The target is a YCII-related domain-containing protein from Aliiroseovarius, possibly a single domain of it, with the sequence: MPRFYMAYHMDQTGAEQAGSDPDVQSQRQARFQQWMQRYAAVLLVPMQPLGPQWTISDDGAQEGFAGSMMGYSILEAPDLETAKTIAADCPFCEIGNLQLAQMVELPAPPKTTA

The starting binder is a 125-residue nanobody, numbered sequentially along its chain rather than by an antibody scheme: QVQLVESGGGVVQPGRSLRLSCAASGSISSFFLMGWYRQAPGKQRELVASIAVGDGSTNYADSVKGRFTISRDNSKNTMYLQMNSLKPEDTAVYYCYALDQAALRYLLGGKPYYWGQGTQVTVSS

A model of the two together, with the target as the first chain:
């Protein structure tokens, strides 16, 4: 079964909404829980929040990352169109956007893998 | 674990200025968004101003645009609200808040934001 990486990107308007109205926040939380339950059989990682991001290069380490990675899911779907449908049903689209990519399957490692 | 502490409130006459401070016990670089809310007696809490940690984008309530300025000093782990041309309708308890960079955990039932205890601002003659 193909696997898909789904990245969560929150915008400033969405972040302000999340902080400003507890009732809207609770309703979105409940709908997100329902989304996870609806797709529980295909959500290998239902949603993993991420902390502060770092950019590491030969120039050293810098806190931050263009496009801010807030979290991710990993899901199984028979094809990209099915994965897009699952992503489009996610309530997070109300406060940000989702970036979806199929995970490339790698060849099996050599017999003496480390 | 992170604590936010407001200071700088007080009683002032209309047309005067105040500067509020919000000191954090930890690095403010760990937040996605910081800002100020206010609540007058018998009113709902309202957003006053916010600042995004990443690109420094600001947002202001219409009632304070042109009079209030939000800023931050990462070296002091402090956010500020400069309040100029104060009016009686600005009278409220002012709360600073911060949204954690792990903000998505609120979708799992967590509370990824922090609130201060509040500081009173009173504008009267």
């Amino acid at each position: 079964m193909p696997r898909f990486y789904m990245a969560y990107h929150m915008d400033q308007t969405g972040a302000e909404q999340a902080g400003s109205d507890p009732d809207v926040q609770s309703q979105r939380q409940a709908r997100f829980q329902q989304w996870m339950q609806r797709y529980a059989a295909v959500l290998l990682v239902p949603m993993q929040p991420l902390g502060p991001q770092w950019t590491i290069s030969d120039d050293g380490a810098q806190e931050g990352f263009a496009g801010s990675m807030m979290g991710y899911s990993i899901l199984e779907a028979p094809d990209l169109e099915t994965a897009k449908t699952i992503a489009a049903d996610c309530p997070f689209c109300e406060i940000g956007n989702l970036q979806l990519a199929q995970m490339v399957e790698l060849p099996a490692p050599p017999k003496t893998t480390a | 674990q992170v604590q936010l502490v407001e200071s700088g409130g007080g009683v002032v006459q209309p047309g005067r200025s105040l500067r509020l401070s919000c000191a954090a016990s930890g690095s403010i670089s760990s937040f996605f968004l910081m800002g100020w809310y206010r609540q007058a007696p018998g009113k709902q809490r309202e957003l006053v101003a916010s600042i995004a940690v990443g690109d420094g984008s600001t947002n202001y309530a219409d009632s304070v645009k042109g009079r209030f300025t939000i800023s931050r000093d990462n070296s002091k782990n402090t956010m500020y609200l400069q309040m100029n041309s104060l009016k009686p309708e600005d009278t409220a308890v002012y709360y600073c808040y911060a949204l954690d960079q792990a903000a998505l955990r609120y979708l799992l039932g967590g509370k990824p934001y922090y609130w201060g205890q509040g500081t009173q601002v009173t504008v009267s003659s």

The site combines a helical stretch of the target, bearing Gln12, Ala15 and Glu16, with a largely hydrophobic surface formed by Tyr8, Met10, Phe32, Met47, Pro49, Met70 and Phe92. The nanobody's CDR2 meets the former, CDR3 covers much of the latter, and CDR1 reaches both. All structures and binding effects described here are computed estimates that await experimental confirmation. Each variant is built on the incumbent, the best design so far, and compared with it.

The first change, L108F, replaces a CDR3 leucine that rests against the target's Met36, Met47 and Pro49. The mutant is predicted to bind less avidly than the incumbent. No reliable bound arrangement emerges, so the explanation is an inference: phenylalanine is still hydrophobic, but its rigid ring may fit this surface less well than a branched chain.

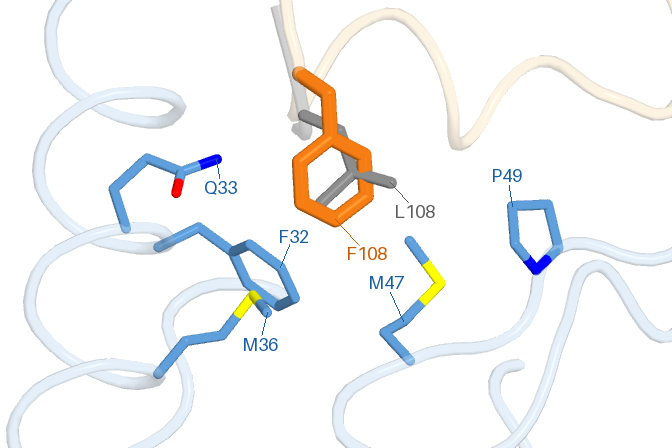
L108F is shown near the target's Met36, Met47 and Pro49, with the old side chain gray, the new one orange and target residues blue. Throughout, dashed lines are the polar contacts of just the one model drawn; a bond that most other predictions lack is treated as absent in the text.

The next variant combines L33A, A102E and L107A. The binder's Leu33 contacts the target's Gln12 and Ala15, Ala102 grazes Pro49 and Leu50, and Leu107 lies against Arg28, Phe32 and Met47, its backbone hydrogen-bonded to Gln33. In silico, affinity declines, and the binding mode becomes uncertain. Shortening both leucines and adding a charge beside nonpolar residues could each be costly.

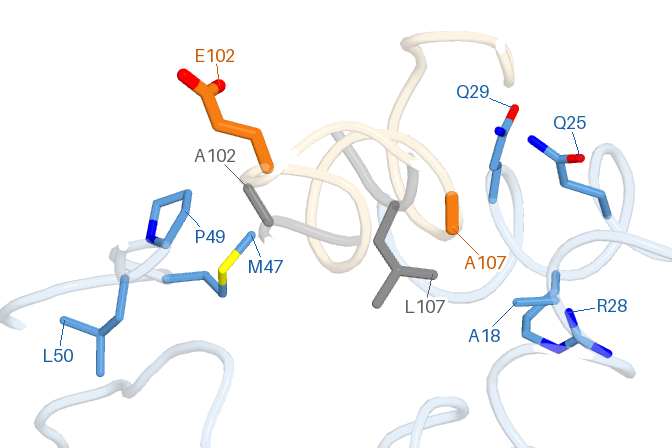
L107A and A102E are shown with the target's Arg28, Met47, Pro49 and Leu50.

N59W, A102S and R105K follow together. The binder's Asn59 hydrogen-bonds to the target's Glu16, Ala102 lies at the edge of Pro49 and Leu50, and Arg105 leans on Pro49. Predicted affinity is compromised, with no dependable placement of the binder. Exchanging a small amide beside Glu16 for a bulky indole is a plausible cause, though the other changes may contribute.

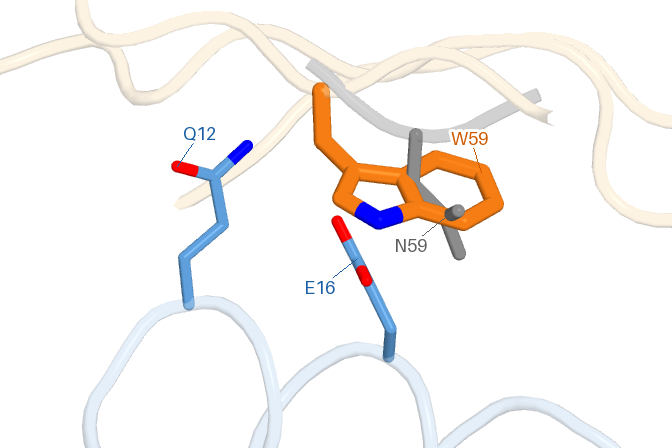
N59W is shown with the target's Gln12 and Glu16.

G109N adds a side chain to a CDR3 glycine that only brushes the target's Gln29. Where this change is made, computed affinity slips and the complex is poorly defined. So marginal a contact does not explain the result; the loop may depend on the backbone freedom of glycine.

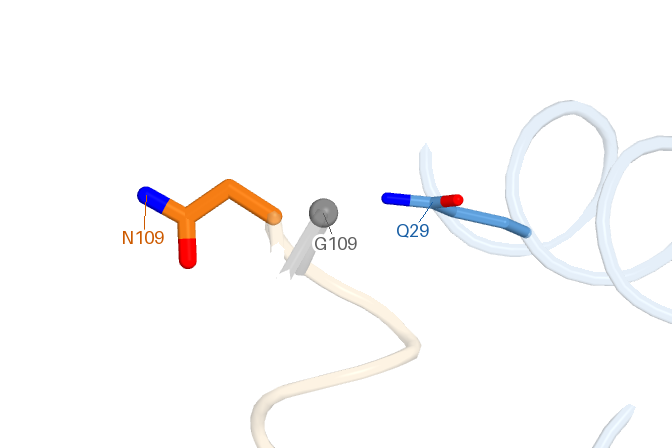
G109N is shown beside the target's Gln29.

Another variant carries S29G, Y97E and Y113I. The binder's Ser29 hydrogen-bonds to the target's Glu63, Tyr97 just reaches Glu16, and Tyr113 has no persistent partner. This mutant should bind less avidly, according to the prediction, and its position on the target is unresolved. Glycine removes the serine hydroxyl and Glu97 could repel the target's Glu16, but these effects cannot be separated.

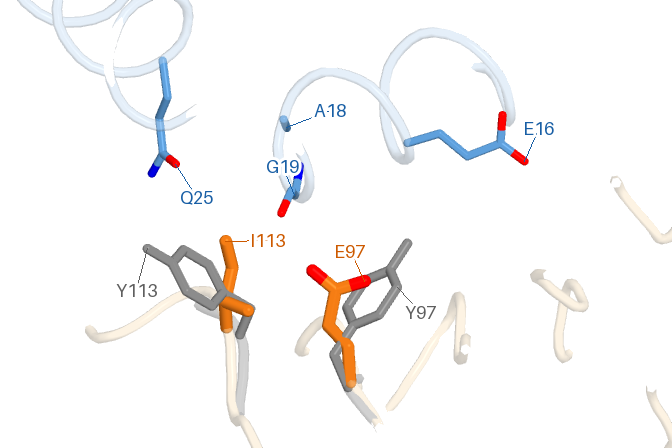
Y113I and Y97E, superposed on the incumbent's pose, are shown with the target's Glu16, Ala18, Gly19 and Gln25.

S57F alters a CDR2 serine in glancing contact with the target's Gln12. In silico, affinity falls below that of the incumbent, and no trustworthy binding mode is found. An aromatic ring may be poorly accommodated at this polar margin.

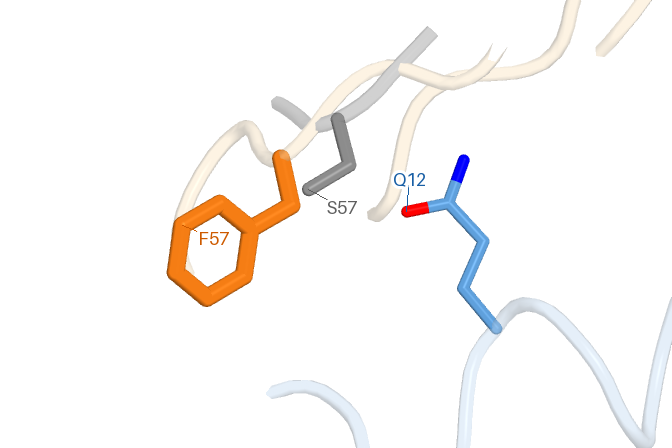
S57F is shown beside the target's Gln12.

S30W, Q101L and A103I are introduced together. The binder's Ser30 skims the target's Pro52, Gln101 rests on that proline, and Ala103 skims Met70. Predicted affinity is essentially unaltered. Trp30 and Leu101 both settle against the target's Gly51 and Pro52, and Ile103 reaches Met10. However, the binder's Phe32 loses Met10, Leu33 loses Ala15, and Asn59 no longer bonds to Glu16. Gains and losses apparently cancel, and the incumbent stays.

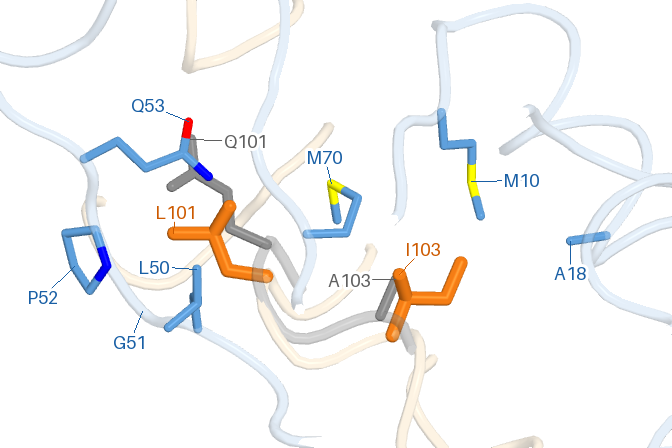
Q101L and A103I are shown with the target's Met10, Gly51, Pro52 and Met70.

The next combination is S30N, S50M and L99N. Binder Ser30 is marginal to the target's Pro52, Ser50 hydrogen-bonds to Glu16, and Leu99 covers Ala15. With these changes, computed affinity slips and the binder has no well-defined position. Methionine cannot reproduce the hydroxyl's bond, and asparagine is a poor partner for an alanine methyl group, so either could be responsible.

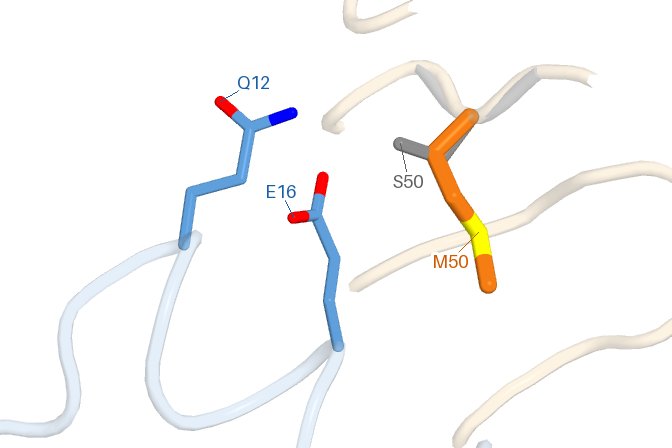
S50M, superposed on the incumbent's pose, is shown with the target's Gln12 and Glu16.

L104P changes the binder leucine nestled among the target's Tyr8, Met47, Pro49, Met70 and Phe92. The mutant is expected to bind less avidly than the incumbent, and it yields no credible complex. Proline probably reaches less far into this hydrophobic cluster, and it also constrains the backbone.

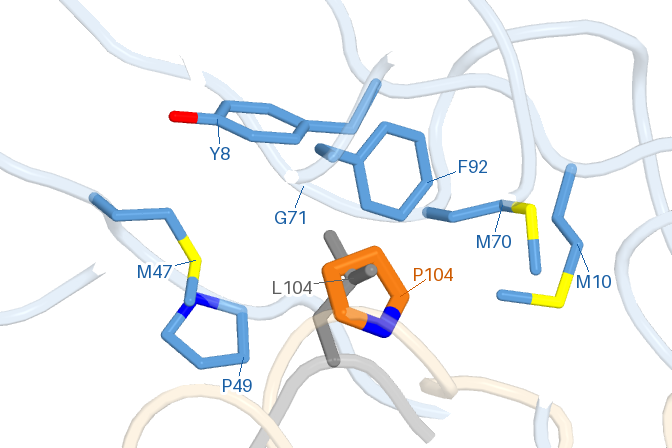
L104P is shown among the target's Tyr8, Met47, Pro49, Met70 and Phe92.

Q101L, L104Y and L108Y together alter the binder's contacts with the target's Pro52, with that same cluster, and with Met36, Met47 and Pro49, respectively. In silico, affinity declines and the binding mode is unresolved. Leu101 has already appeared in a neutral variant, so suspicion falls on the tyrosines, whose bulk and hydroxyl groups may not suit the leucine sites.

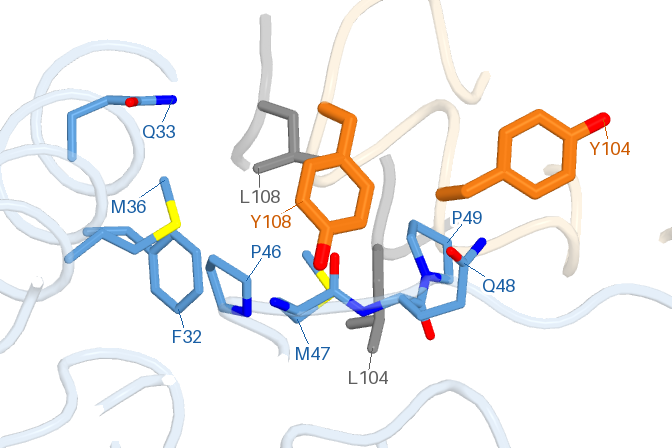
L104Y and L108Y, superposed on the incumbent's pose, are shown with the target's Phe32, Met36, Met47 and Pro49.

S50D and L104I pair a change to the serine bonded to the target's Glu16 with another to the leucine in the hydrophobic cluster. Predicted affinity is about unaltered, and the incumbent is retained. Ile104 keeps the leucine's partners, as suits an aliphatic side chain of equal size. Asp50 touches Glu16 but brings like charges together, while the binder's Gln101 gains a hydrogen bond to the target's Ser68, which may offset that repulsion.

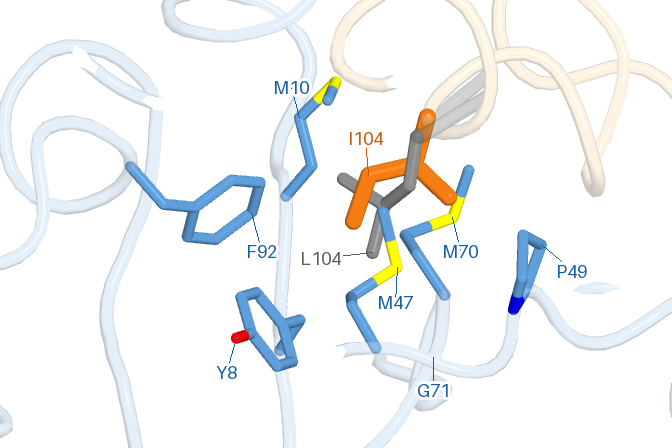
L104I is shown among the target's Tyr8, Met47, Pro49, Met70 and Phe92.

L99P and L104S replace the binder leucines that meet the target's Ala15 and the cluster around Met47. Where both are made, computed affinity slips, and the binder cannot be placed reliably. Serine would leave the cluster underfilled, consistent with a need for aliphatic bulk at 104, although Pro99 could also distort the loop.

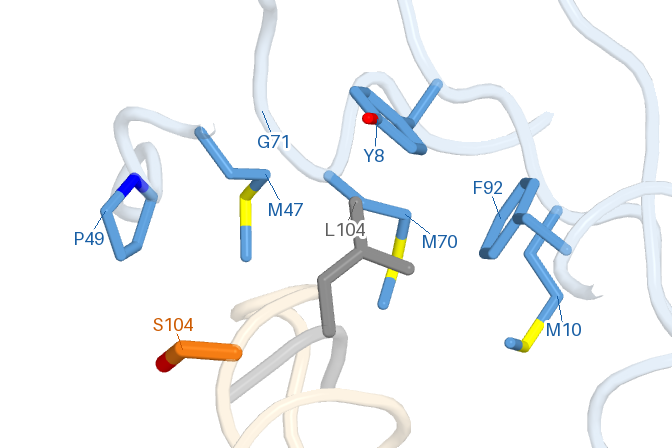
L104S is shown among the target's Tyr8, Met47, Pro49, Met70 and Phe92.

F32Y adds a hydroxyl to the CDR1 ring that contacts the target's Met10, Ala15 and Met70. The mutant is predicted to bind far more avidly and becomes the incumbent. Tyr32 keeps Ala15 and Met70 and hydrogen-bonds to the backbone of Met10. Further bonds to the target's backbone appear elsewhere, from the binder's Tyr37 to Glu16 and from Tyr97 to Ala15 and Gly19. The hydroxyl plausibly fixes the ring in a position that seats this whole face of the nanobody better.

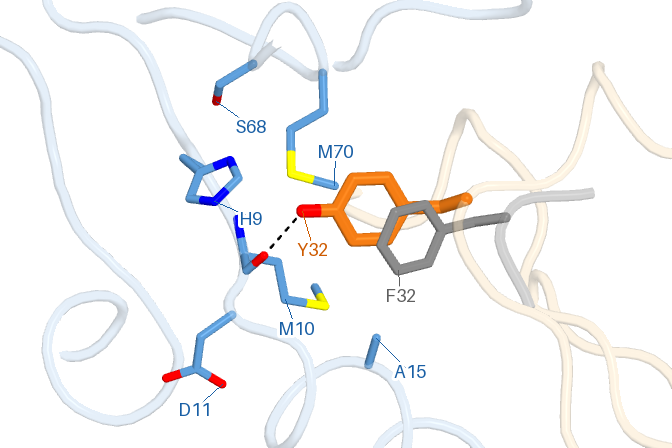
F32Y is shown with the target's Met10, Asp11, Ala15 and Met70.

On this background, Q101Y replaces a glutamine now lying over the target's Gly51 and Pro52. In silico, affinity declines sharply. Tyr101 keeps both contacts and adds the target's Gln53, but the binder's Tyr97 loses its bonds to the backbone of Ala15 and Gly19, and Tyr37 leaves Ser20. The ring seems to gain local contact by shifting the binder away from more valuable interactions.

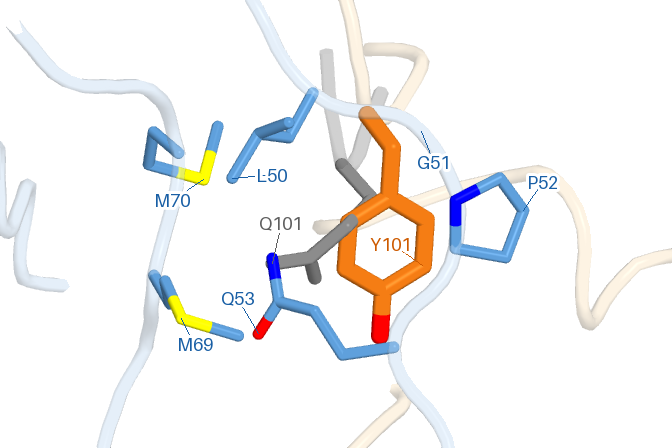
Q101Y is shown with the target's Gly51, Pro52 and Gln53.

A52I, S57K and R105L come next. The binder's Ala52 grazes the target's Gln12, the backbone of Ser57 hydrogen-bonds to that glutamine, and Arg105 rests on Pro49. Predicted affinity is improved, and all three changes are carried forward. Ile52 now lies firmly against Gln12, Lys57 preserves the backbone bond, and Leu105 stays on Pro49. The binder's Ala103 also gains the target's Met10, while Tyr37 loses Ser20. Fuller coverage of Gln12 and a nonpolar partner for Pro49 may both help, but neither is isolated.

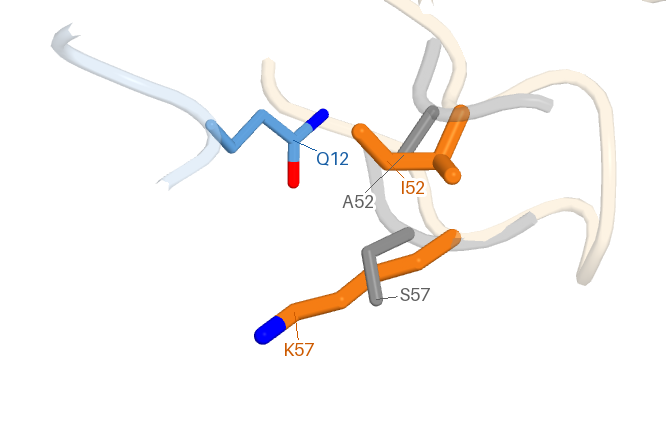
S57K and A52I are shown beside the target's Gln12.

A103P and L105P flank the binder's Leu104, replacing residues in contact with the target's Met10 and Pro49, respectively. With this pair, computed affinity climbs, and the variant becomes the incumbent. Pro103 touches both Met10 and Met70, and Pro105 retains Pro49. The backbone of the binder's Tyr106 gains a bond to the target's Gln25, and Leu107 reaches Tyr8. In exchange, binder Ser29 loses its bond to Glu63, Leu99 leaves Ala18, and Leu108 leaves Pro49. The prolines may stiffen CDR3 in a suitable shape while sparing the central leucine.

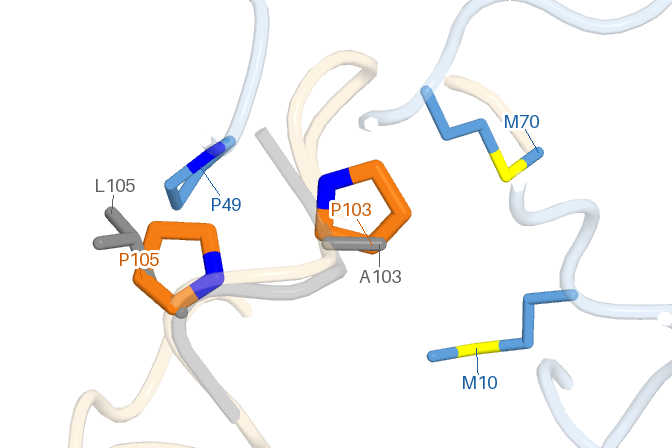
A103P and L105P are shown with the target's Met10, Pro49 and Met70.

A102G and Y113S both shorten binder side chains. Ala102 now touches the target's Gly51, while Tyr113 covers Ala18, Gly19 and Gln25 and hydrogen-bonds to the last. The mutant is expected to bind far less avidly. Gly102 makes no lasting contact, and Ser113 offers only a bond to the backbone of Gly19. New contacts from the binder's Leu99, Tyr106 and Pro112 accompany losses between Leu33 and the target's Gln12, Tyr97 and Glu16, and Leu104 and Gly71. Both the missing ring and a looser loop could contribute.

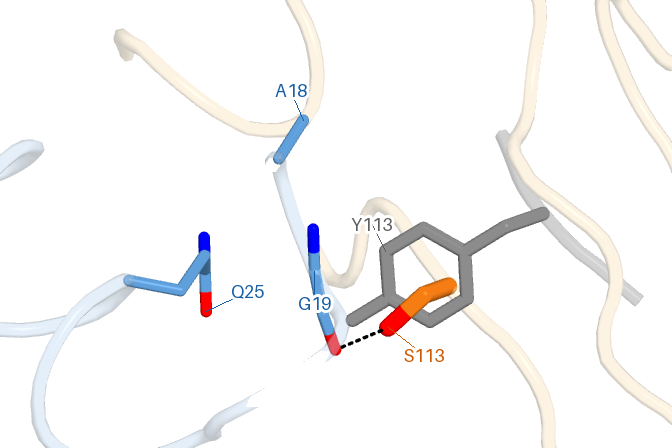
Y113S is shown with the target's Ala18, Gly19 and Gln25.

S50F and G110N alter a binder serine now hydrogen-bonded to the target's Gln12 and Glu16, and a glycine whose backbone bonds to Gln25. In silico, affinity declines steeply, and no reliable complex is obtained. Phenylalanine removes the hydroxyl and probably crowds a polar junction, while asparagine may disfavor the loop shape that glycine permits.

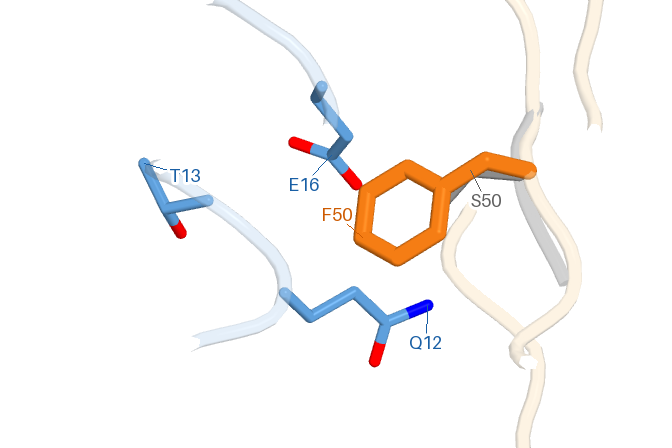
S50F, superposed on the incumbent's pose, is shown with the target's Gln12, Thr13 and Glu16.

The best design overall therefore differs from the start by F32Y, A52I, S57K, A103P and R105P, the last reached through leucine. It is predicted to bind far better than the starting nanobody, with a confidently modelled interface. Its sequence is: QVQLVESGGGVVQPGRSLRLSCAASGSISSFYLMGWYRQAPGKQRELVASIIVGDGKTNYADSVKGRFTISRDNSKNTMYLQMNSLKPEDTAVYYCYALDQAPLPYLLGGKPYYWGQGTQVTVSS

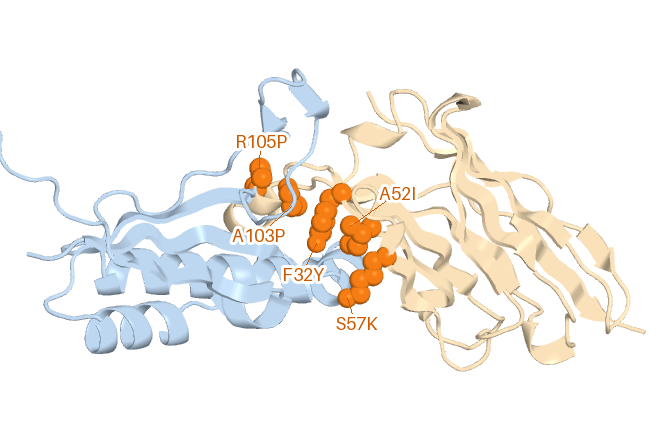
The final complex is shown with the target pale blue, the binder pale orange and the side chains that differ from the start as orange spheres.

For this target, the predictions favor an aliphatic CDR3 core supported by well-placed hydrogen bonds. Binder position 104 suits leucine or isoleucine against the target's Tyr8, Met47, Pro49, Met70 and Phe92. Leucines at 107 and 108 extend that surface over the target's Phe32, and prolines at 103 and 105 are favored as a pair. The clearest single preference is for tyrosine at binder position 32, bonding to the backbone of the target's Met10. Around the target's Gln12 and Glu16, the favored arrangement has small polar residues at binder positions 50 and 59, with Ile52 and Lys57 alongside. The binder's Tyr37, Tyr97, Tyr106, Tyr113 and Trp115 complete the interface with hydrogen bonds along the target's surface from Ala15 to Arg28.

The predictions disfavor aromatic rings at binder positions 57, 101 and 108, proline at 104, and asparagine in place of Gly109. Less certainly, because these changes come only in combinations, they argue against bulk at 50 and 59, replacing Gly110, and trimming Leu33, Leu99, Ala102, Leu107 or Tyr113. Added contact appears worthwhile only when it leaves the hydrogen bonds around the target's Ala15, Glu16 and Gly19 intact.